# Nanobody substitutions against ribonuclease VapC

The target is ribonuclease VapC from Verrucomicrobiota: MSKDLLLDTSVVIGHLRGSIDVLALANHQEELFLPLVALGELYKGALASNRPEHNRREIDDFLLIAGLLHPDSATADAYAYISVQLKCKGVPIPENDIWIAAVALECNMPLATRDAHFRKVDGLELIFW

Starting nanobody (both chains are numbered sequentially): QVQLQESGGGLVQPGGSLRLSCAASGSVKTIFVMGWYRQVPGKERELVATINNDGTTDFADSARGRFTISRGNAKNTVYLQMNNLKPEDTAVYYCWSKRLGLRGKETWGQGTQVTVSS

The predicted pose of the binder on its target:
Amino acid sequence: MSKDLLLDTSVVIGHLRGSIDVLALANHQEELFLPLVALGELYKGALASNRPEHNRREIDDFLLIAGLLHPDSATADAYAYISVQLKCKGVPIPENDIWIAAVALECNMPLATRDAHFRKVDGLELIFW
Amino acid sequence: QVQLQESGGGLVQPGGSLRLSCAASGSVKTIFVMGWYRQVPGKERELVATINNDGTTDFADSARGRFTISRGNAKNTVYLQMNNLKPEDTAVYYCWSKRLGLRGKETWGQGTQVTVSS
Repeated sequence: MSKDLLLDTSVVIGHLRGSIDVLALANHQEELFLPLVALGELYKGALASNRPEHNRREIDDFLLIAGLLHPDSATADAYAYISVQLKCKGVPIPENDIWIAAVALECNMPLATRDAHFRKVDGLELIFW
Repeated sequence: QVQLQESGGGLVQPGGSLRLSCAASGSVKTIFVMGWYRQVPGKERELVATINNDGTTDFADSARGRFTISRGNAKNTVYLQMNNLKPEDTAVYYCWSKRLGLRGKETWGQGTQVTVSS
């Protein structure tokens, strides 16, 4: 059974720069989702770039093909679980990555990423692109 | 994946009322809109009512004024309150959802029978 995919910041950057084609890599029956935290990282990158308005428009156009997911209390529960798990293991990852993983676990959704940090999160299904 | 489970169908006399429930499970955060369709044997499913994730509702003409649709506290249960039921409301009622994203992938419940008969 095909599953919907959660995308992280690294995958969207790769898509916008042309190094990967998210639509070609995804099964056409899968829906694509982007967590709000990843959108924040993309907007931050656009503001810091030499073409902030152009890069913002490209990000906004990407939201035409990916559904935006907002955190809620169920996301916070998953975040807390992952945070304690990683602390007990002594293998921290960046805070934004914990929030992205929380959405993936909450939704039982594979995470498409280029970032090996996510291997440290137990129970997370990963697809490296 | 999203799964949908209906309940609340049954036999009711004309003029009566019935409330259908639909519980969504799985990746419920991805749902954009939920609602109800109904199907009379030999005919295509037809829309009855929808409720978006922002609370906006819509109704088919045949349901407007007699039916209401609402969402439970956790937003993953949807209710269809059916009042002043008529024999022509007899059908299998299906819970339905559409997800966020480009493809708008749909999910259907198994259906619950509503029979309006004296």

All structures and binding changes described here are computed, not measured.

## Ser27Asn

Versus the starting nanobody, the Ser27Asn variant is probably the stronger binder. In CDR1, serine only rests against the target's helical Cys107. Asparagine keeps that contact and hydrogen-bonds to the Cys107 backbone, suggesting a better fit. Elsewhere, binder Lys105 gains a salt bridge to target Glu30, while contacts with target Leu69 and His28 lapse. This design becomes the running best.

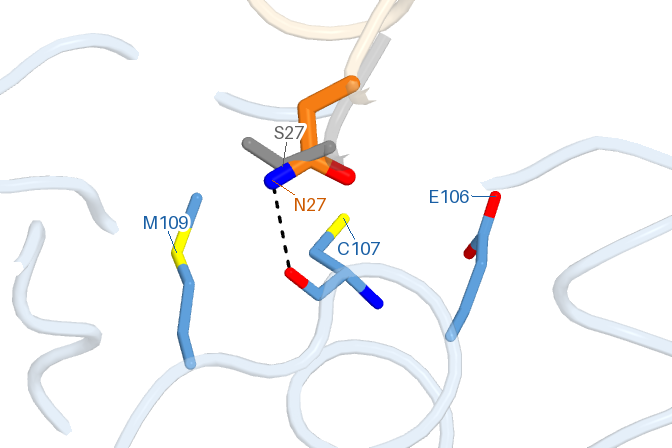
Ser27Asn, with the old side chain gray, the new one orange, and target Glu106, Cys107 and Met109 blue. Each close-up shows one of several predicted models, with close polar atoms joined by dashes; a bond that most other predictions lack is treated as absent in the text.

## Asn27Phe + Arg103Lys + Lys105Tyr

With these substitutions, affinity will probably fall sharply. They replace the asparagine at target Cys107 and two CDR3 residues on an acidic target loop, where Arg103 hydrogen-bonds to the Gln29 and Glu30 backbone and Lys105 pairs with Glu30. Tyrosine cannot keep that charge pairing, but no reliable complex is predicted and no single substitution can be blamed.

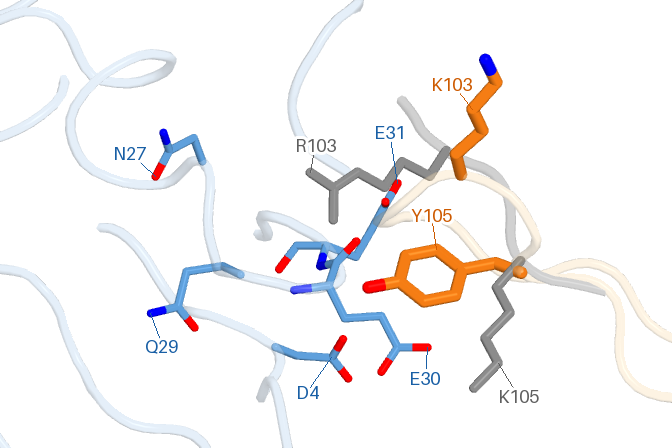
Arg103Lys and Lys105Tyr, overlaid on the earlier pose, near target Gln29, Glu30 and Glu31.

## Lys29Leu + Leu100Phe + Arg103Leu

The short version for this design: likely much worse binding. The binder's Lys29, in CDR1, forms salt bridges with target Asp72 and Glu106 and a hydrogen bond to the His70 backbone, which a leucine side chain cannot do. Binder Arg103 also loses its polar group, and the loosely contacting Leu100 grows bulkier. The resulting pose is too uncertain to separate these effects.

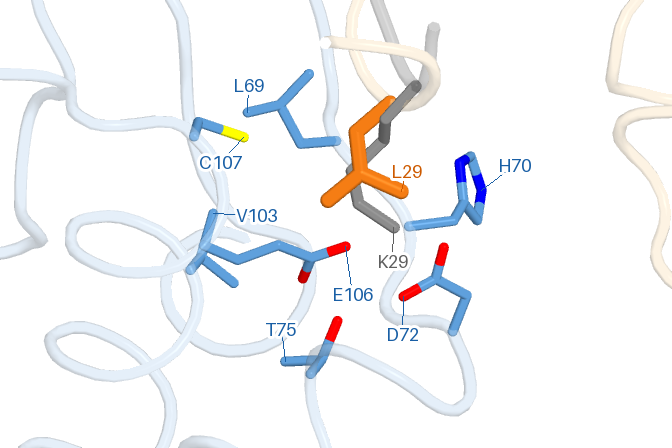
Lys29Leu near target Leu69, His70, Asp72 and Glu106.

## Thr30Ser + Leu102Pro + Gly104Arg

This variant is predicted to be strongly affinity-reducing. In the running best, Thr30 lies against target Phe33, Leu102 touches target Ile65 and bonds to Glu31 through its backbone, and Gly104 grazes Glu31. Proline removes a backbone NH and arginine replaces a flexible glycine, so CDR3 may be distorted, though no dependable pose emerges to check this.

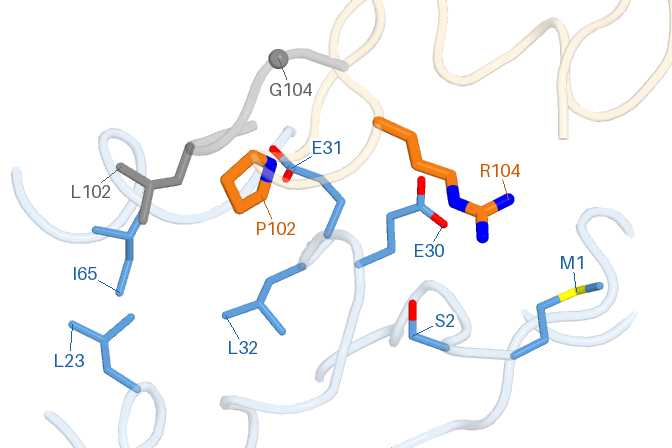
Leu102Pro and Gly104Arg, overlaid on the earlier pose, near target Glu31 and Ile65.

## Lys29Leu + Leu100His + Gly101Asn

These substitutions are thought to leave the nanobody far less able to bind. Binder Lys29 again loses its charge, alongside changes to the loosely placed Leu100 and to Gly101, whose backbone bonds to target Glu31. The binding mode is unresolved. Both Lys29Leu designs fare badly, which casts suspicion on the lost salt bridges without isolating them.

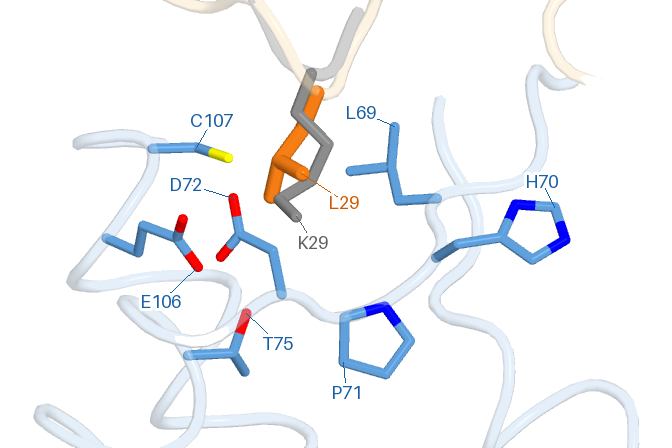
Lys29Leu near target His70, Asp72, Glu106 and Cys107.

## Asn27Ala

Against the running best, Asn27Ala likely loses on binding. Alanine still touches target Cys107 but makes no hydrogen bond, and the surrounding contacts revert to the pattern seen with serine. A small side chain seems to make too little of this site.

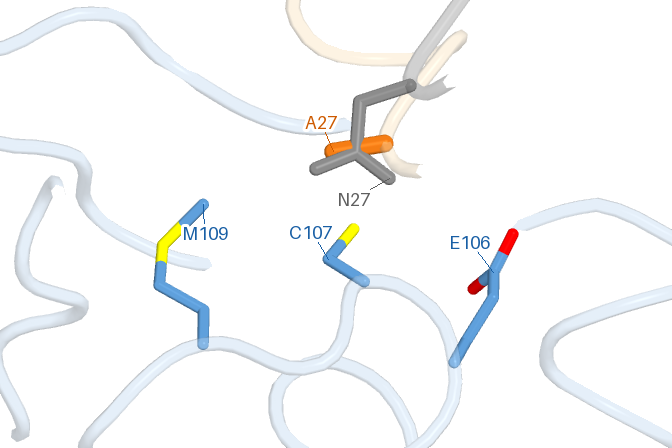
Asn27Ala beside target Glu106, Cys107 and Met109.

## Phe32Asn + Leu100Lys + Arg103Ile

This variant is probably a stronger binder than the running best. Where Leu100 only brushed the target, Lys100 hydrogen-bonds to the backbone of the target's strand residue Leu68. Ile103 gives up arginine's bonds to target Gln29 and Glu30 but lies along Gln29, Glu30 and Glu31, keeping its backbone bond to Glu31. Binder position 32 has no stable contact before or after.

Binder Lys105 trades its Glu30 salt bridge for a bond to the target's Gln29 backbone, and binder Lys29 loses its bond to His70. The gain cannot be assigned to one substitution, and all three carry forward.

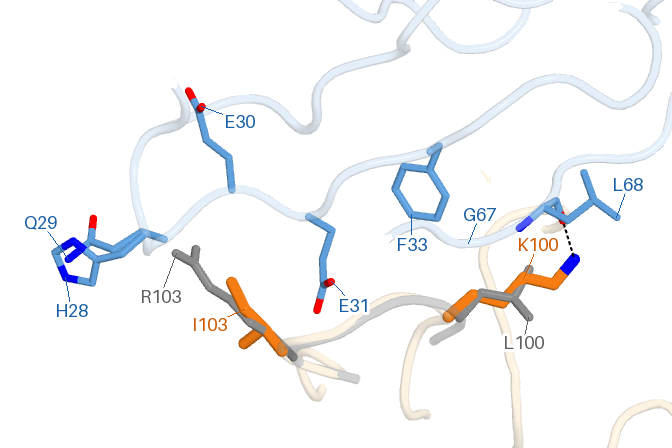
Arg103Ile and Leu100Lys with target Gln29, Glu30, Glu31 and Leu68.

## Ile103Pro

With Ile103Pro, affinity will probably decrease. Proline only skims target Glu30 and Glu31, and the backbone bonds from binder positions 102, 103 and 104 to Glu31 all disappear. Its rigid ring and missing NH plausibly disrupt this stretch, despite new contacts with target Phe33 and Leu64.

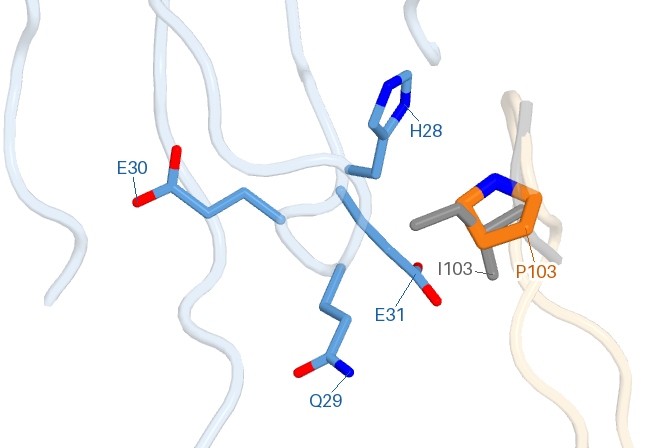
Ile103Pro beside target Gln29, Glu30 and Glu31.

## Gly101Tyr

The short version for Gly101Tyr: likely much worse binding. This CDR3 glycine lightly touches target Glu31, Leu32 and Gly67. Tyrosine yields no credible pose, perhaps because the space cannot take an aromatic ring.

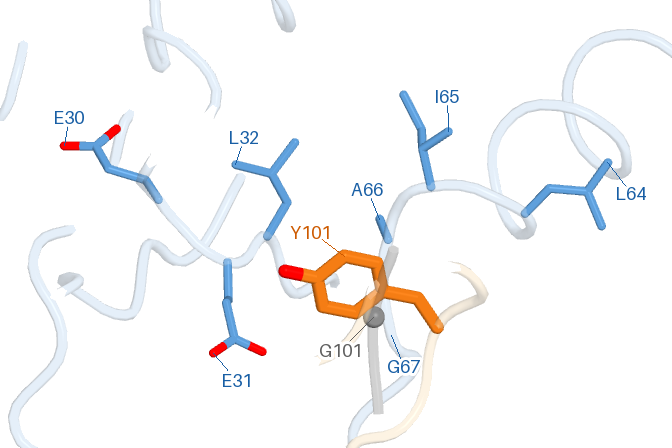
Gly101Tyr near target Glu31, Leu32 and Gly67.

## Asn27Met

Asn27Met is predicted to be affinity-reducing. Methionine reaches target Met109 as well as Cys107 but loses the hydrogen bond. The extra nonpolar contact apparently does not compensate, possibly because a long, flexible side chain is costly to hold in place.

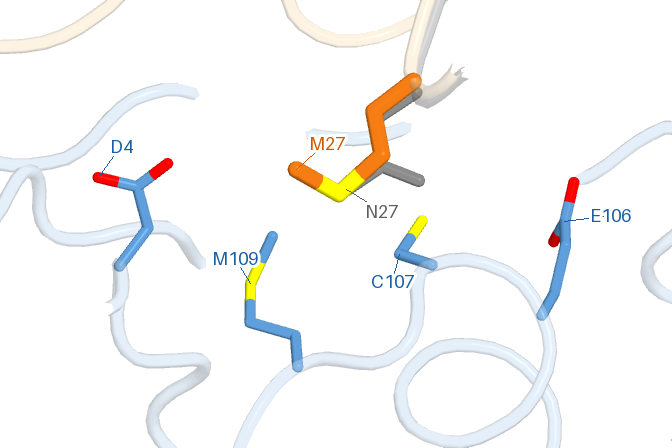
Asn27Met beside target Cys107 and Met109.

## Asn27Gly + Ile103Leu + Lys105Phe

This combination is thought to leave the nanobody much less able to bind. Gly27 lets go of target Cys107. Leu103 and Phe105 keep their backbone bonds to target Glu31, but neither touches Glu30, and Phe105 lacks the hydrogen bond to Gln29. A positive charge also leaves this acidic loop. Any of these losses could contribute.

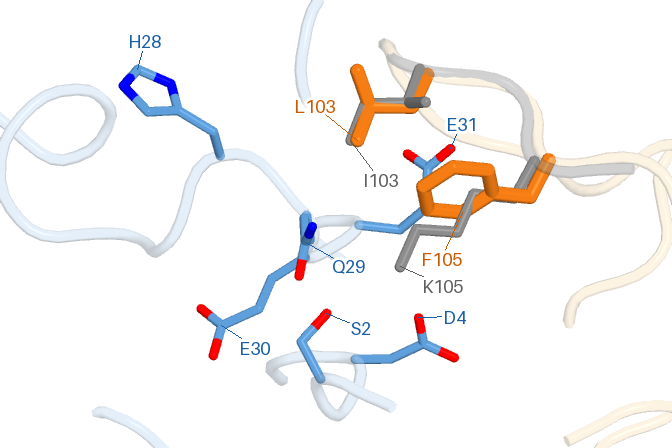
Ile103Leu and Lys105Phe with target Gln29, Glu30 and Glu31.

## Gly101Thr

Against the running best, Gly101Thr likely ties on binding. Unlike glycine, threonine sits firmly against target Glu31 and Phe33 and hydrogen-bonds to Glu31. Binder Arg99 and Lys29 also gain contacts, but Lys100, Leu102 and Lys105 each lose a hydrogen bond. The changes appear to cancel, and glycine stays.

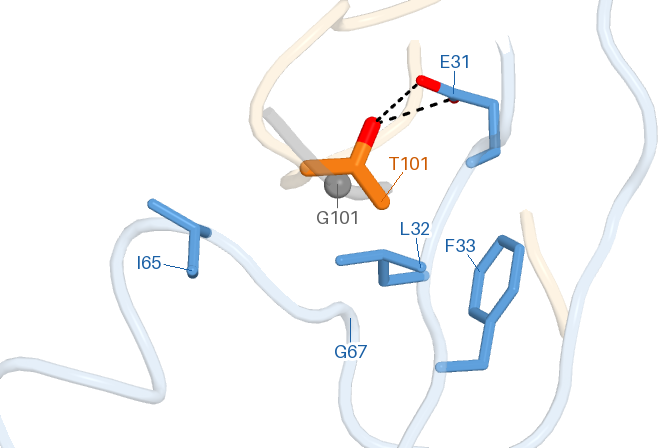
Gly101Thr near target Glu31, Phe33 and Gly67.

## Gly101Asn

Versus the running best, the Gly101Asn variant is probably the weaker binder. Asparagine contacts target Glu31 and Phe33 much as threonine does, and binder Arg99 again pairs with Glu31. However, binder Leu102 loses its backbone bond and Ile103 leaves target Gln29 and Glu30. A side chain here seems to gain contacts at its neighbors' expense.

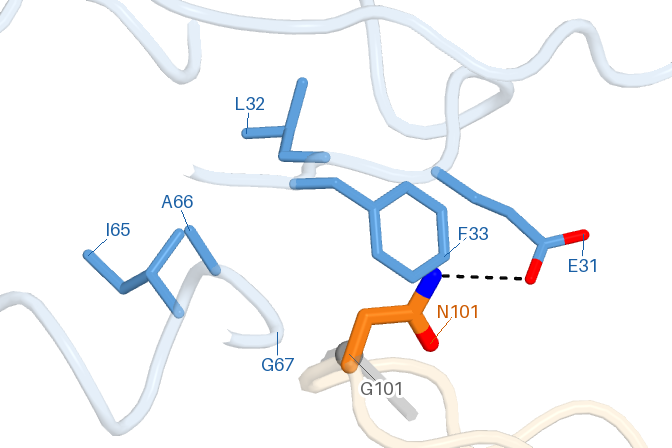
Gly101Asn near target Glu31, Phe33 and Ile65.

## Asn27Leu

With Asn27Leu, affinity will probably stay about the same. Leucine touches target Cys107 without a hydrogen bond, so that bond appears dispensable. Leucine resembles asparagine in size and branching, and shape may explain why both fare better than serine, alanine or methionine. Asn27 is retained.

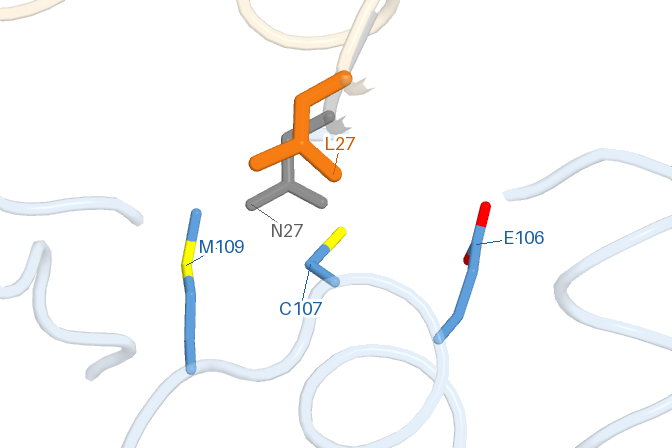
Asn27Leu beside target Glu106, Cys107 and Met109.

## Lys100Ser

The short version for Lys100Ser: likely worse binding. Serine loses the hydrogen bond to the target's Leu68 backbone and only grazes Phe33, Gly67 and Leu68. It is probably too short to replace lysine, which supports a real role for Lys100.

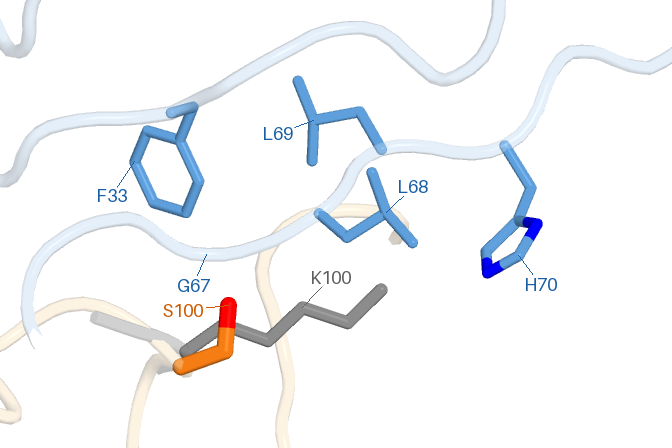
Lys100Ser near target Phe33, Gly67 and Leu68.

## Arg99Met

Arg99Met is predicted to be affinity-enhancing. In CDR3, arginine forms a salt bridge with target Asp4, whereas methionine settles against target Glu31 and Phe33. Covering the aromatic ring may be worth more than a charge pair, which water can weaken. This design becomes the running best.

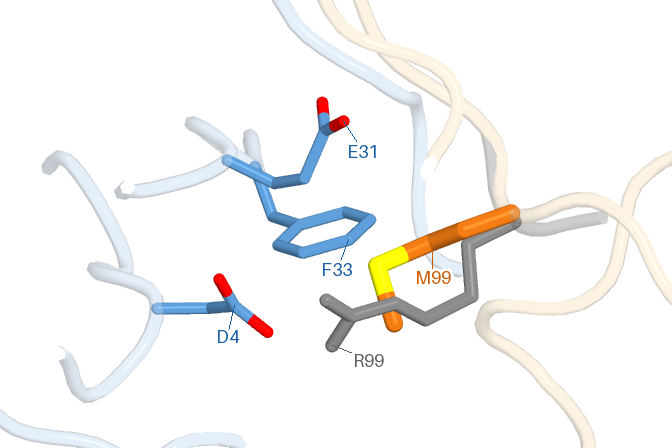
Arg99Met with target Asp4, Glu31 and Phe33.

## Gly101Tyr with Met99 present

Gly101Tyr is thought to leave this binder far less able to bind. Glycine makes only slight contact with target Glu31 and Gly67, and tyrosine again gives no trustworthy pose. Crowding remains a plausible cause, whether binder residue 99 is arginine or methionine.

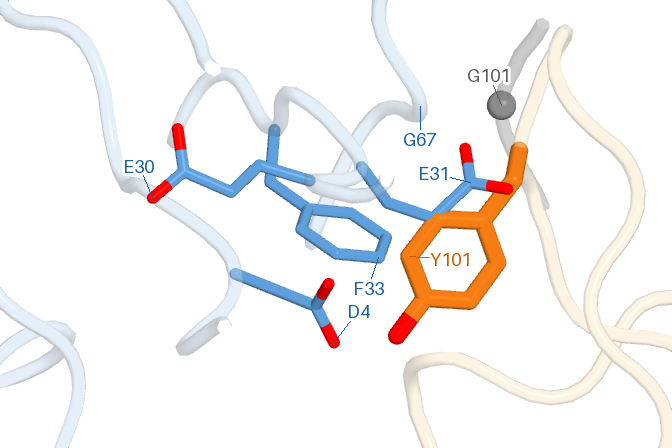
Gly101Tyr, overlaid on the earlier pose, near target Glu31, Phe33 and Gly67.

## The overall best

The best design is Ser27Asn + Phe32Asn + Arg99Met + Leu100Lys + Arg103Ile. It has a confidently modelled interface and is predicted to bind far better than the starting nanobody.

Its sequence is: QVQLQESGGGLVQPGGSLRLSCAASGNVKTINVMGWYRQVPGKERELVATINNDGTTDFADSARGRFTISRGNAKNTVYLQMNNLKPEDTAVYYCWSKMKGLIGKETWGQGTQVTVSS

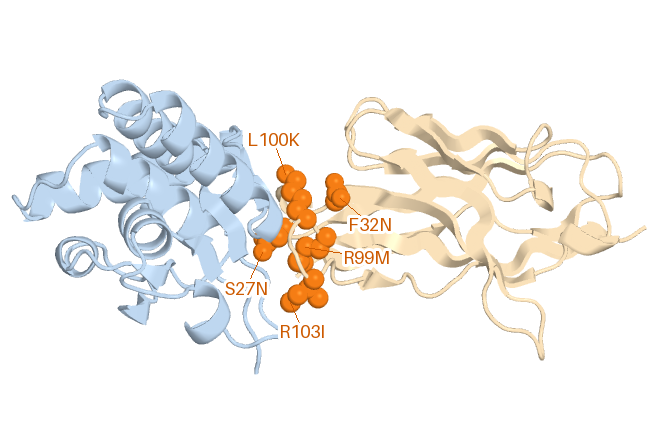
The final complex, with the target pale blue, the binder pale orange and the substituted side chains as orange spheres.

## What the target wants

In CDR1, the predictions favor a medium-sized, branched side chain, asparagine or leucine, at position 27 against target Cys107. Binder Lys29 supplies a positive charge to target Asp72 and Glu106, and Thr30 touches target Phe33, although neither is tested alone.

In CDR3, they favor nonpolar methionine at 99 against target Phe33, a long hydrogen-bond donor such as lysine at 100 for the Leu68 backbone, and glycine or threonine at 101. Binder residues 102 to 105 hold target Glu31 through backbone hydrogen bonds. Along that stretch, Leu102 meets target Ile65, Ile103 covers target Gln29 to Glu31, and Lys105 ends up paired with target Asp4.

The predictions argue against serine, alanine or methionine at 27, serine at 100, asparagine or especially tyrosine at 101, and proline at 103. Every design that removes Lys29 or Lys105 also fares badly, though always with other substitutions present. Added contacts alone do not ensure better predicted binding, particularly when they displace those of neighboring residues.